Q: The target is a HEAT repeat domain-containing protein from Bacteroidota, and the binder is an antibody Fv. How does the starting design sit on it?

Target: MSEIKRNDNRFNNIIKDLLSDDNQKILVALKQLRISGKPEAIHPILDVYIKNNDAEIKQEISSLLFDLKLEKAIDELIKAIASKKYSEIKPFLISIFWQSGLDVSNHIDFLIKQAIKNDYLVCLEVLTVIENFDATFNEEEINDLILDLEEAIDEDETEKQNLLLSLKVVLQQLNVEF

Starting design: VH: QVQLQESGPGLVKPSETLSLTCTVSGFTGINVAYHWVRQAPGKGLEWLGVILDNGITNYNTPFTSRLTISVDTSKNQFSLKLSSVTAADTAVYYCARGGTSILKHWGQGTLVTVSS VL: EIVLTQSPDFQSVTPKEKVTITCRASQSIFKNFHWYQQKPDQSPKLLIKHAKKLMSGIPSRFSGSGSGTDFTLTINSLEAEDAATYYCQQSYKVPLTFGQGTKLEIK

Predicted structure:
Amino acid sequence: MSEIKRNDNRFNNIIKDLLSDDNQKILVALKQLRISGKPEAIHPILDVYIKNNDAEIKQEISSLLFDLKLEKAIDELIKAIASKKYSEIKPFLISIFWQSGLDVSNHIDFLIKQAIKNDYLVCLEVLTVIENFDATFNEEEINDLILDLEEAIDEDETEKQNLLLSLKVVLQQLNVEF
Amino acid sequence: QVQLQESGPGLVKPSETLSLTCTVSGFTGINVAYHWVRQAPGKGLEWLGVILDNGITNYNTPFTSRLTISVDTSKNQFSLKLSSVTAADTAVYYCARGGTSILKHWGQGTLVTVSS
Amino acid sequence: EIVLTQSPDFQSVTPKEKVTITCRASQSIFKNFHWYQQKPDQSPKLLIKHAKKLMSGIPSRFSGSGSGTDFTLTINSLEAEDAATYYCQQSYKVPLTFGQGTKLEIK
Repeated sequence: MSEIKRNDNRFNNIIKDLLSDDNQKILVALKQLRISGKPEAIHPILDVYIKNNDAEIKQEISSLLFDLKLEKAIDELIKAIASKKYSEIKPFLISIFWQSGLDVSNHIDFLIKQAIKNDYLVCLEVLTVIENFDATFNEEEINDLILDLEEAIDEDETEKQNLLLSLKVVLQQLNVEF
Repeated sequence: QVQLQESGPGLVKPSETLSLTCTVSGFTGINVAYHWVRQAPGKGLEWLGVILDNGITNYNTPFTSRLTISVDTSKNQFSLKLSSVTAADTAVYYCARGGTSILKHWGQGTLVTVSS
Repeated sequence: EIVLTQSPDFQSVTPKEKVTITCRASQSIFKNFHWYQQKPDQSPKLLIKHAKKLMSGIPSRFSGSGSGTDFTLTINSLEAEDAATYYCQQSYKVPLTFGQGTKLEIK
């Protein structure tokens, strides 16, 4: 009981320093989170990323996020990608998946919807993530996503159309089972 | 705004080659496919084949030895040649444009009669 | 090749009534399925793509449903202008195939 409350207080103090205006406290907090980080730290880290213009802090945050190994981080990243709060960095958020090697294949439907709904750079990052999938997928679910892409391709008149076509080809080559 | 128009002879003699041309407004884009479909009098629709914008073709099985579909992008045209025709090839011939899966835009159709 | 069987072949219908046309595929085609309308002396017109996606400009009284092998076209309140032959089409495999057609006439 008291050890659990002590660990929560340490984590809360790390987050307090992370969200401060003191760049040295932020850098120390980031180093501590690399060692003892929790999925709950991801959104506070992203809050610093969008607010702080210091190049060293942004580079430390990127390095930390690209080294993520915690599978529970996937859900927090998915929530961030869906959030309006981080909309300006959506391509960066999606790139974390292929940079870190986190297996996001269970979220293929979400990723395809993001590619269809958003701009060229978002679609490019989704394509890069999905190209690396080697899981086995349900055939009907993949067929439904291919049909969604066909509709988007038919309606798109921009350079994004080529990326959507590439994405359709990638989906057609995935391992599937009935 | 996409418009298709079939053209060619309405009468063809048995054993000769049926030849049709489809002229397409808006003959550009990617993932676009050009189809030929026919309809014998009083009968249903029969898919003949498709040509993709890159020249790749697929033909319905009964027609693989007799059918040629080709494209001329400089003229915004694609064409059909069906060799060795018989009375069974008498039909209204439609050209259509869409993706590989759906036929979104159709020509008005042209009747071709195979008769001596 | 994938065979599409429509039912009925012919139906005489009173205006304002609900009309249902069915199409059965010889194997699962998922949602790779489309409906066309052909009025007398006209070319076919795409009504519904991907089983249930209504094309732009098609009245909302038309709807499609189904997946796999069994598909339905519904006209909720028939209009006189709906007198036509209706065809289903699959796009799961080449060759693309059509159903035999369902002719609707007004009583």

A: Every structure here is model-generated, and every effect on binding is predicted from those structures, not measured. Numbering runs sequentially along each chain; binder residues are marked heavy or light, and the rest are the target's.

The antibody lies against an acidic, helical surface. Light F30 rests on E139, E140, N143 and F178, while light Y92 hydrogen-bonds to E139, light N32 hydrogen-bonds to N143, and light K31 forms a salt bridge with D144. Light H50 meets L147, and light K53 meets E151. Heavy I30 sits against Q161 and N162, and heavy N31 against L165.

Q: What does heavy T100E do? That CDR-H3 threonine only grazes K168.

A: The variant is more likely to bind, by the model, and becomes the best design so far. The glutamate also just brushes K168. Charge attraction may help, but the contacts don't explain the gain.

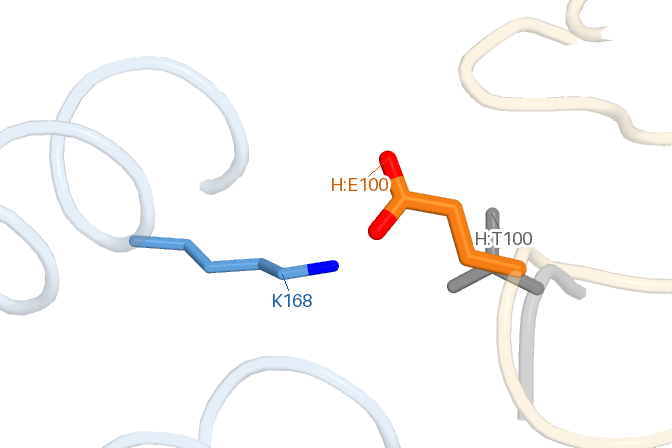
Heavy T100E near target K168, with the old side chain gray, the new one orange and target residues blue. Here and below, any dashes link polar atoms that lie close in one sampled model; the text follows the consensus of the predictions, so the two can differ.

Q: What about light K31V with light H50G? The lysine pairs with D144, and the histidine now lies against L147 and E151, hydrogen-bonding to E150 and E151.

A: This step is predicted to be severely damaging and is dropped. No reliable pose emerges. Losing partners for acidic side chains is a plausible cause, though neither substitution can be blamed alone.

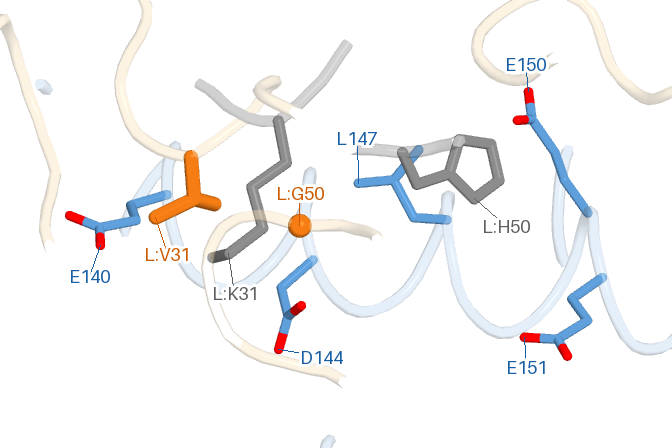
Light K31V and H50G with target E140, D144, L147, E150 and E151.

Q: And heavy S101G with light Y92L? The serine hardly reaches E150, and the tyrosine hydrogen-bonds to E139.

A: The variant is far less likely to bind, by the model, and is set aside. Its placement is uncertain. Leucine lacks tyrosine's hydroxyl and glycine may loosen CDR-H3, so either could be responsible.

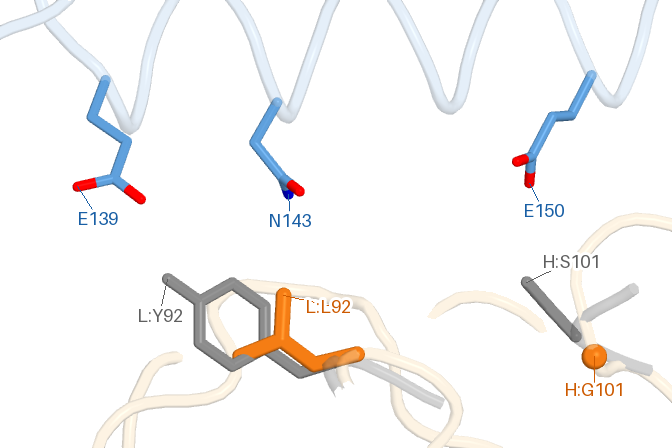
Light Y92L and heavy S101G, laid onto the earlier design's pose, with target E139, N143 and E150.

Q: Heavy N31, in CDR-H1, rests on L165. How does heavy N31D fare?

A: It is predicted to be advantageous and is carried forward with heavy T100E. Aspartate keeps the L165 contact and adds a salt bridge to K168, while light K53 gains one to E155. The benefit probably comes from placing a negative charge near K168 with little change in shape.

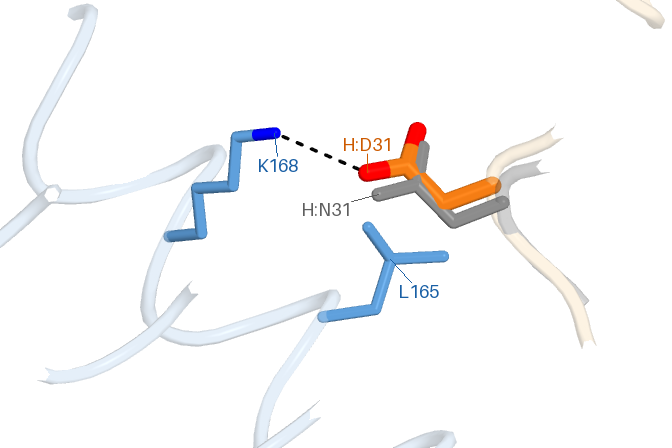
Heavy N31D with target L165 and K168.

Q: With that aspartate touching L165 and pairing with K168, what does heavy D31K do?

A: The variant is less likely to bind, by the model, so aspartate stays. Lysine still touches L165 but cannot pair with K168, and may repel it. Heavy I30 loses its contacts with Q161, N162 and L165. New links from heavy E100 to K168, heavy S101 to E150 and light K53 to E151 apparently don't compensate.

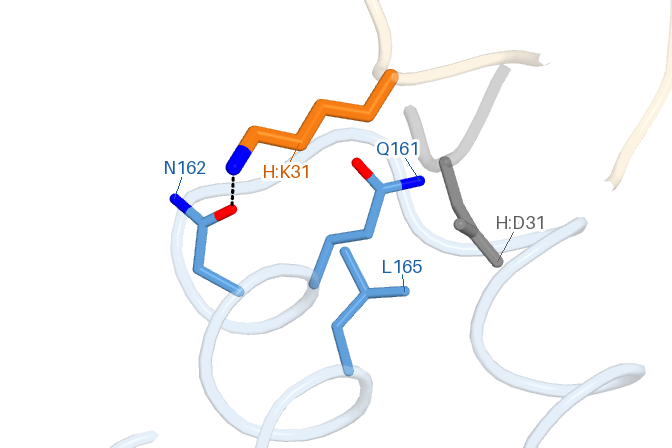
Heavy D31K, with the old binder laid onto the new pose, beside target Q161, N162 and L165.

Q: Light F30, in CDR-L1, covers E139, E140, N143 and F178. What happens with light F30S?

A: It is predicted to be very damaging, and phenylalanine is retained. The model cannot place this variant with confidence. Serine is probably too small and polar to cover that patch.

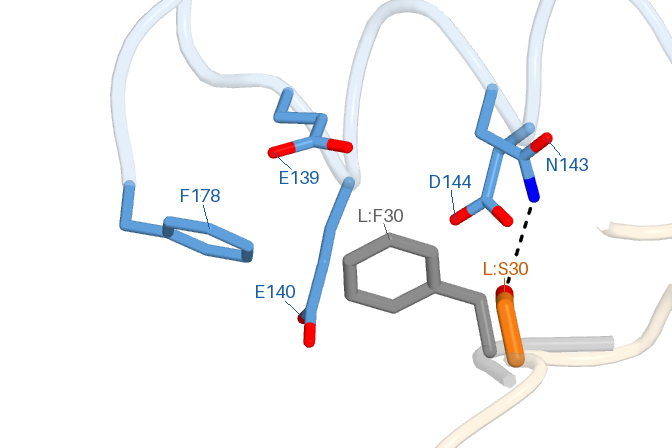
Light F30S with target E139, E140, N143, D144 and F178.

Q: How about heavy I30F with heavy D31M? The isoleucine lies against Q161, N162 and L165, and the aspartate contacts L165 and K168.

A: The variant is much less likely to bind, by the model, so neither is kept. Phenylalanine meets E157, with a backbone hydrogen bond to Q161, and methionine rests on Q161 and L165. Heavy E100 takes over the K168 bridge and light K31 gains one to E140, but the light chain loses polar links to E150, D154 and E155. Added bulk, lost charge or both may shift the fit.

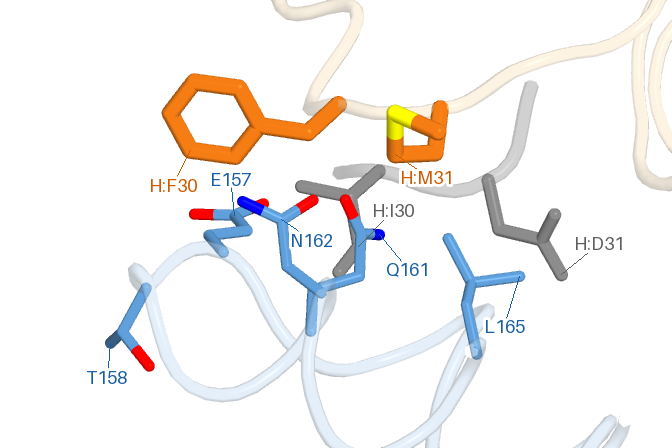
Heavy I30F and D31M, with the old binder laid onto the new pose, beside target E157, T158, Q161, N162 and L165.

Q: What of heavy G99N in CDR-H3 with light M55E in CDR-L2? Neither old residue touches the target consistently.

A: This step is predicted to be strongly advantageous, and both substitutions join the best design so far. Heavy N99 hydrogen-bonds to E150. Heavy E100 now pairs with K168 and hydrogen-bonds to Q172, although it also nears the like-charged E150. A better-seated CDR-H3 may be the reason. Light E55 makes no lasting contact, but an indirect contribution can't be excluded.

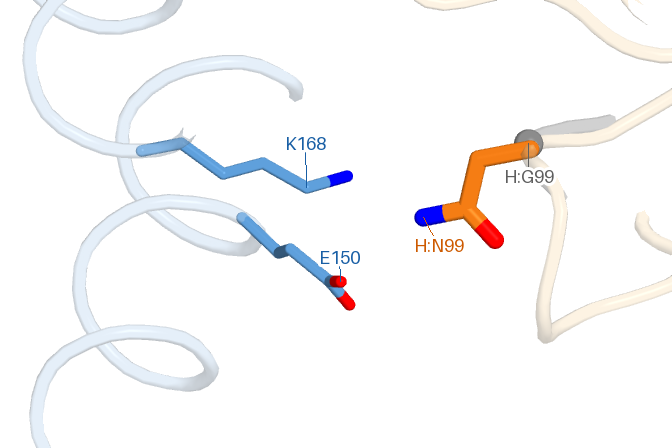
Heavy G99N with target E150 and K168.

Q: Heavy I30 now leans on Q161 and L165. What does heavy I30T change?

A: It is predicted to be tolerated, with no clear gain, so isoleucine stays. Threonine keeps both contacts and hydrogen-bonds to Q161 and N162. Its similar branched shape probably preserves the fit, with the new bonds perhaps offsetting a smaller nonpolar surface.

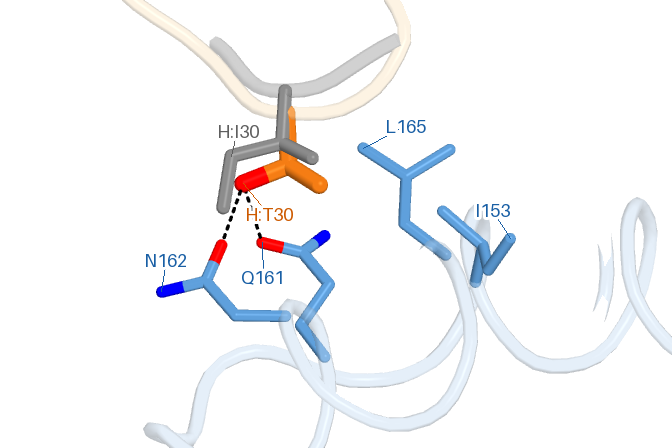
Heavy I30T with target I153, Q161, N162 and L165.

Q: And heavy D31N with light H50T? The aspartate engages L165 and K168, and the histidine engages L147, E150 and E151.

A: By the model, this variant is far less likely to bind, and it is dropped. Asparagine touches I153 and L165 without bridging to K168, and threonine keeps only L147. Heavy N99 switches from E150 to D154, light K49 loses its bridge to D154, and heavy E100 loses its bond to Q172. The earlier preference for heavy D31 suggests that reversing it hurts, but the histidine's lost hydrogen bonds may matter too.

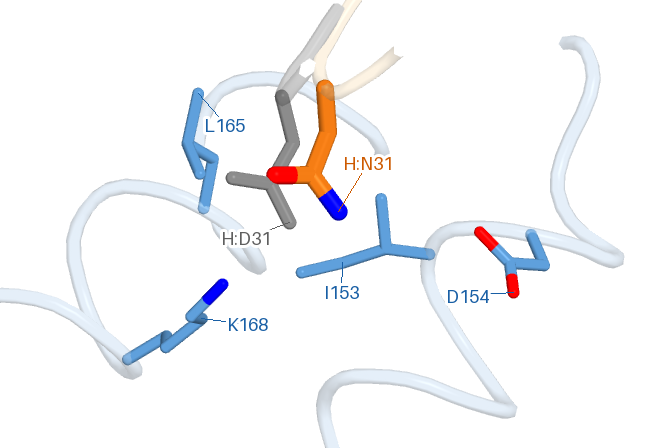
Heavy D31N with target I153, D154, L165 and K168.

Q: Light F30 currently sits on E139, E140 and N143. How does light F30L compare?

A: It is about as likely to bind, by the model, so the best design so far is unchanged. Leucine covers the same residues, and light K31 gains a salt bridge to E140. Taken with the serine result, this suggests that the position needs hydrophobic bulk, though not necessarily a ring.

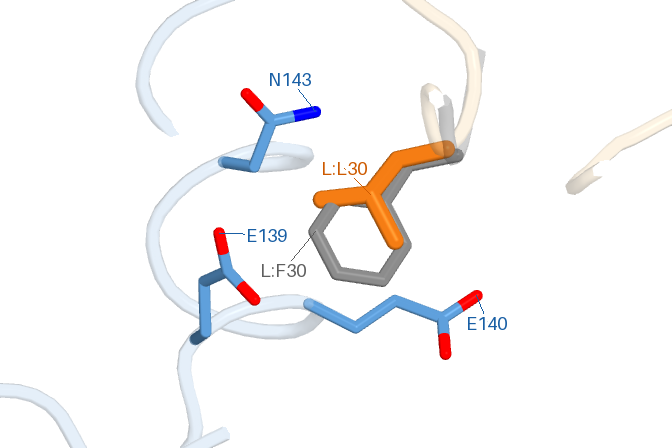
Light F30L with target E139, E140 and N143.

Q: What about heavy D31V with light K53M? The aspartate contacts L165 and K168, while the lysine lies along E151 and pairs with E155.

A: The combination is predicted to be highly damaging and is not kept. Valine still touches L165 and methionine E151, but both salt bridges disappear. Heavy N99 also loses its bond to E150, and light H50 parts from E151. Nonpolar contact seems a poor replacement for charge pairing, though each substitution's share is unknown.

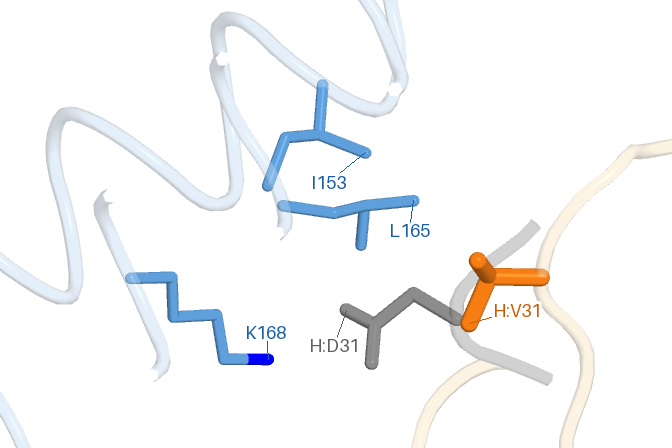
Heavy D31V with target I153, L165 and K168.

Q: Light N32, in CDR-L1, hydrogen-bonds to N143. What follows from light N32V?

A: The variant is much less likely to bind, by the model, so asparagine remains. Valine finds no consistent partner, light F30 loses N143, and heavy N99 loses its bond to E150. The asparagine's hydrogen bond may help align the wider interface.

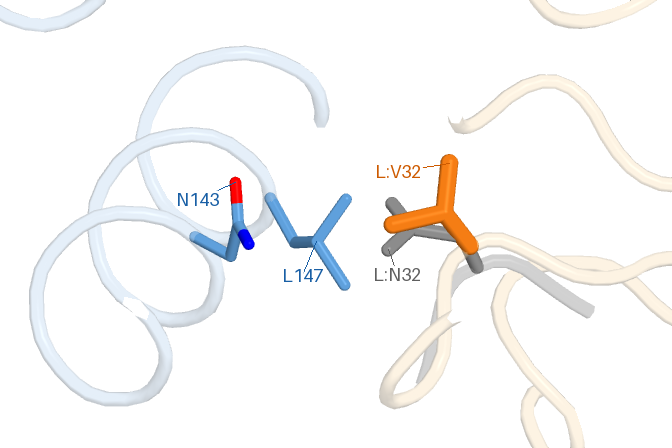
Light N32V with target N143 and L147.

Q: And light N32Q, replacing that same partner of N143?

A: It is predicted to be severely damaging and is discarded. No dependable pose is found. Glutamine has the same amide on a longer side chain, so this site probably depends on reach as well as hydrogen bonding.

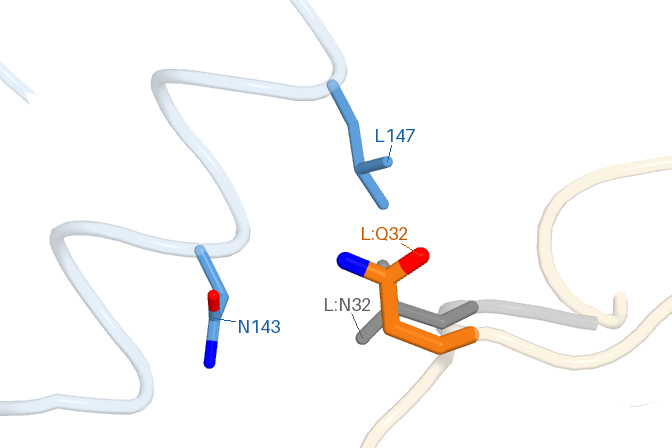
Light N32Q with target N143 and L147.

Q: Heavy K104, in CDR-H3, only skims D154. What does heavy K104D do?

A: The variant is far less likely to bind, by the model, and lysine stays. There is no trustworthy pose to read contacts from. Repulsion between aspartate and the acidic surface around D154 is plausible, as is a change in loop shape.

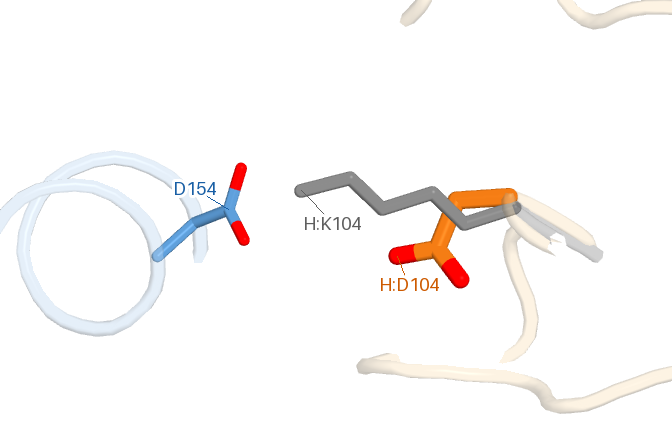
Heavy K104D, laid onto the earlier design's pose, with target D154.

Q: Which design ranks highest overall?

A: The one carrying heavy N31D, G99N and T100E with light M55E. It is far more likely to bind than the starting design, by the model, and its interface is predicted with confidence.

Its sequence: VH: QVQLQESGPGLVKPSETLSLTCTVSGFTGIDVAYHWVRQAPGKGLEWLGVILDNGITNYNTPFTSRLTISVDTSKNQFSLKLSSVTAADTAVYYCARGNESILKHWGQGTLVTVSS VL: EIVLTQSPDFQSVTPKEKVTITCRASQSIFKNFHWYQQKPDQSPKLLIKHAKKLESGIPSRFSGSGSGTDFTLTINSLEAEDAATYYCQQSYKVPLTFGQGTKLEIK

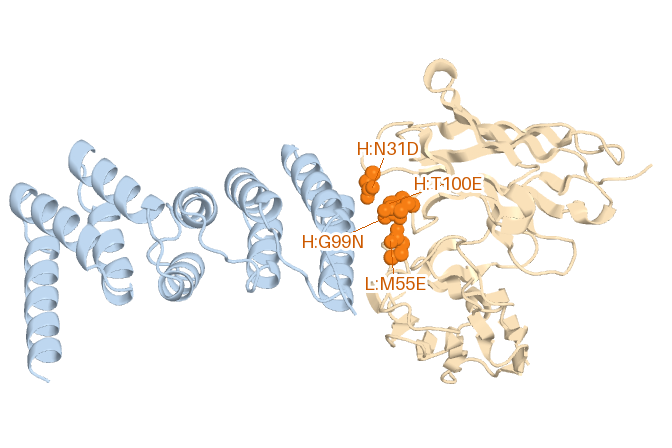
The whole final complex, with the target pale blue, the binder pale orange and side chains that differ from the start as orange spheres.

Q: So what does this target want from a binder?

A: The predictions favor positive charges and hydrogen-bond donors along its acidic surface. Light K31, framework residue light K49 and light K53 pair with D144, D154 and E155 respectively. Light H50 bonds to E150 and E151, heavy N99 to E150, and light Y92 to E139. Around K168 the preference reverses, favoring the acidic heavy D31 and E100.

They also favor asparagine at light 32 facing N143, a bulky hydrophobe such as phenylalanine or leucine at light 30, and isoleucine or threonine at heavy 30. They argue against serine at light 30, valine or glutamine at light 32, and charge reversal at heavy D31 or heavy K104. Removing several polar partners at once is also disfavored, although those paired substitutions leave each residue's importance unresolved.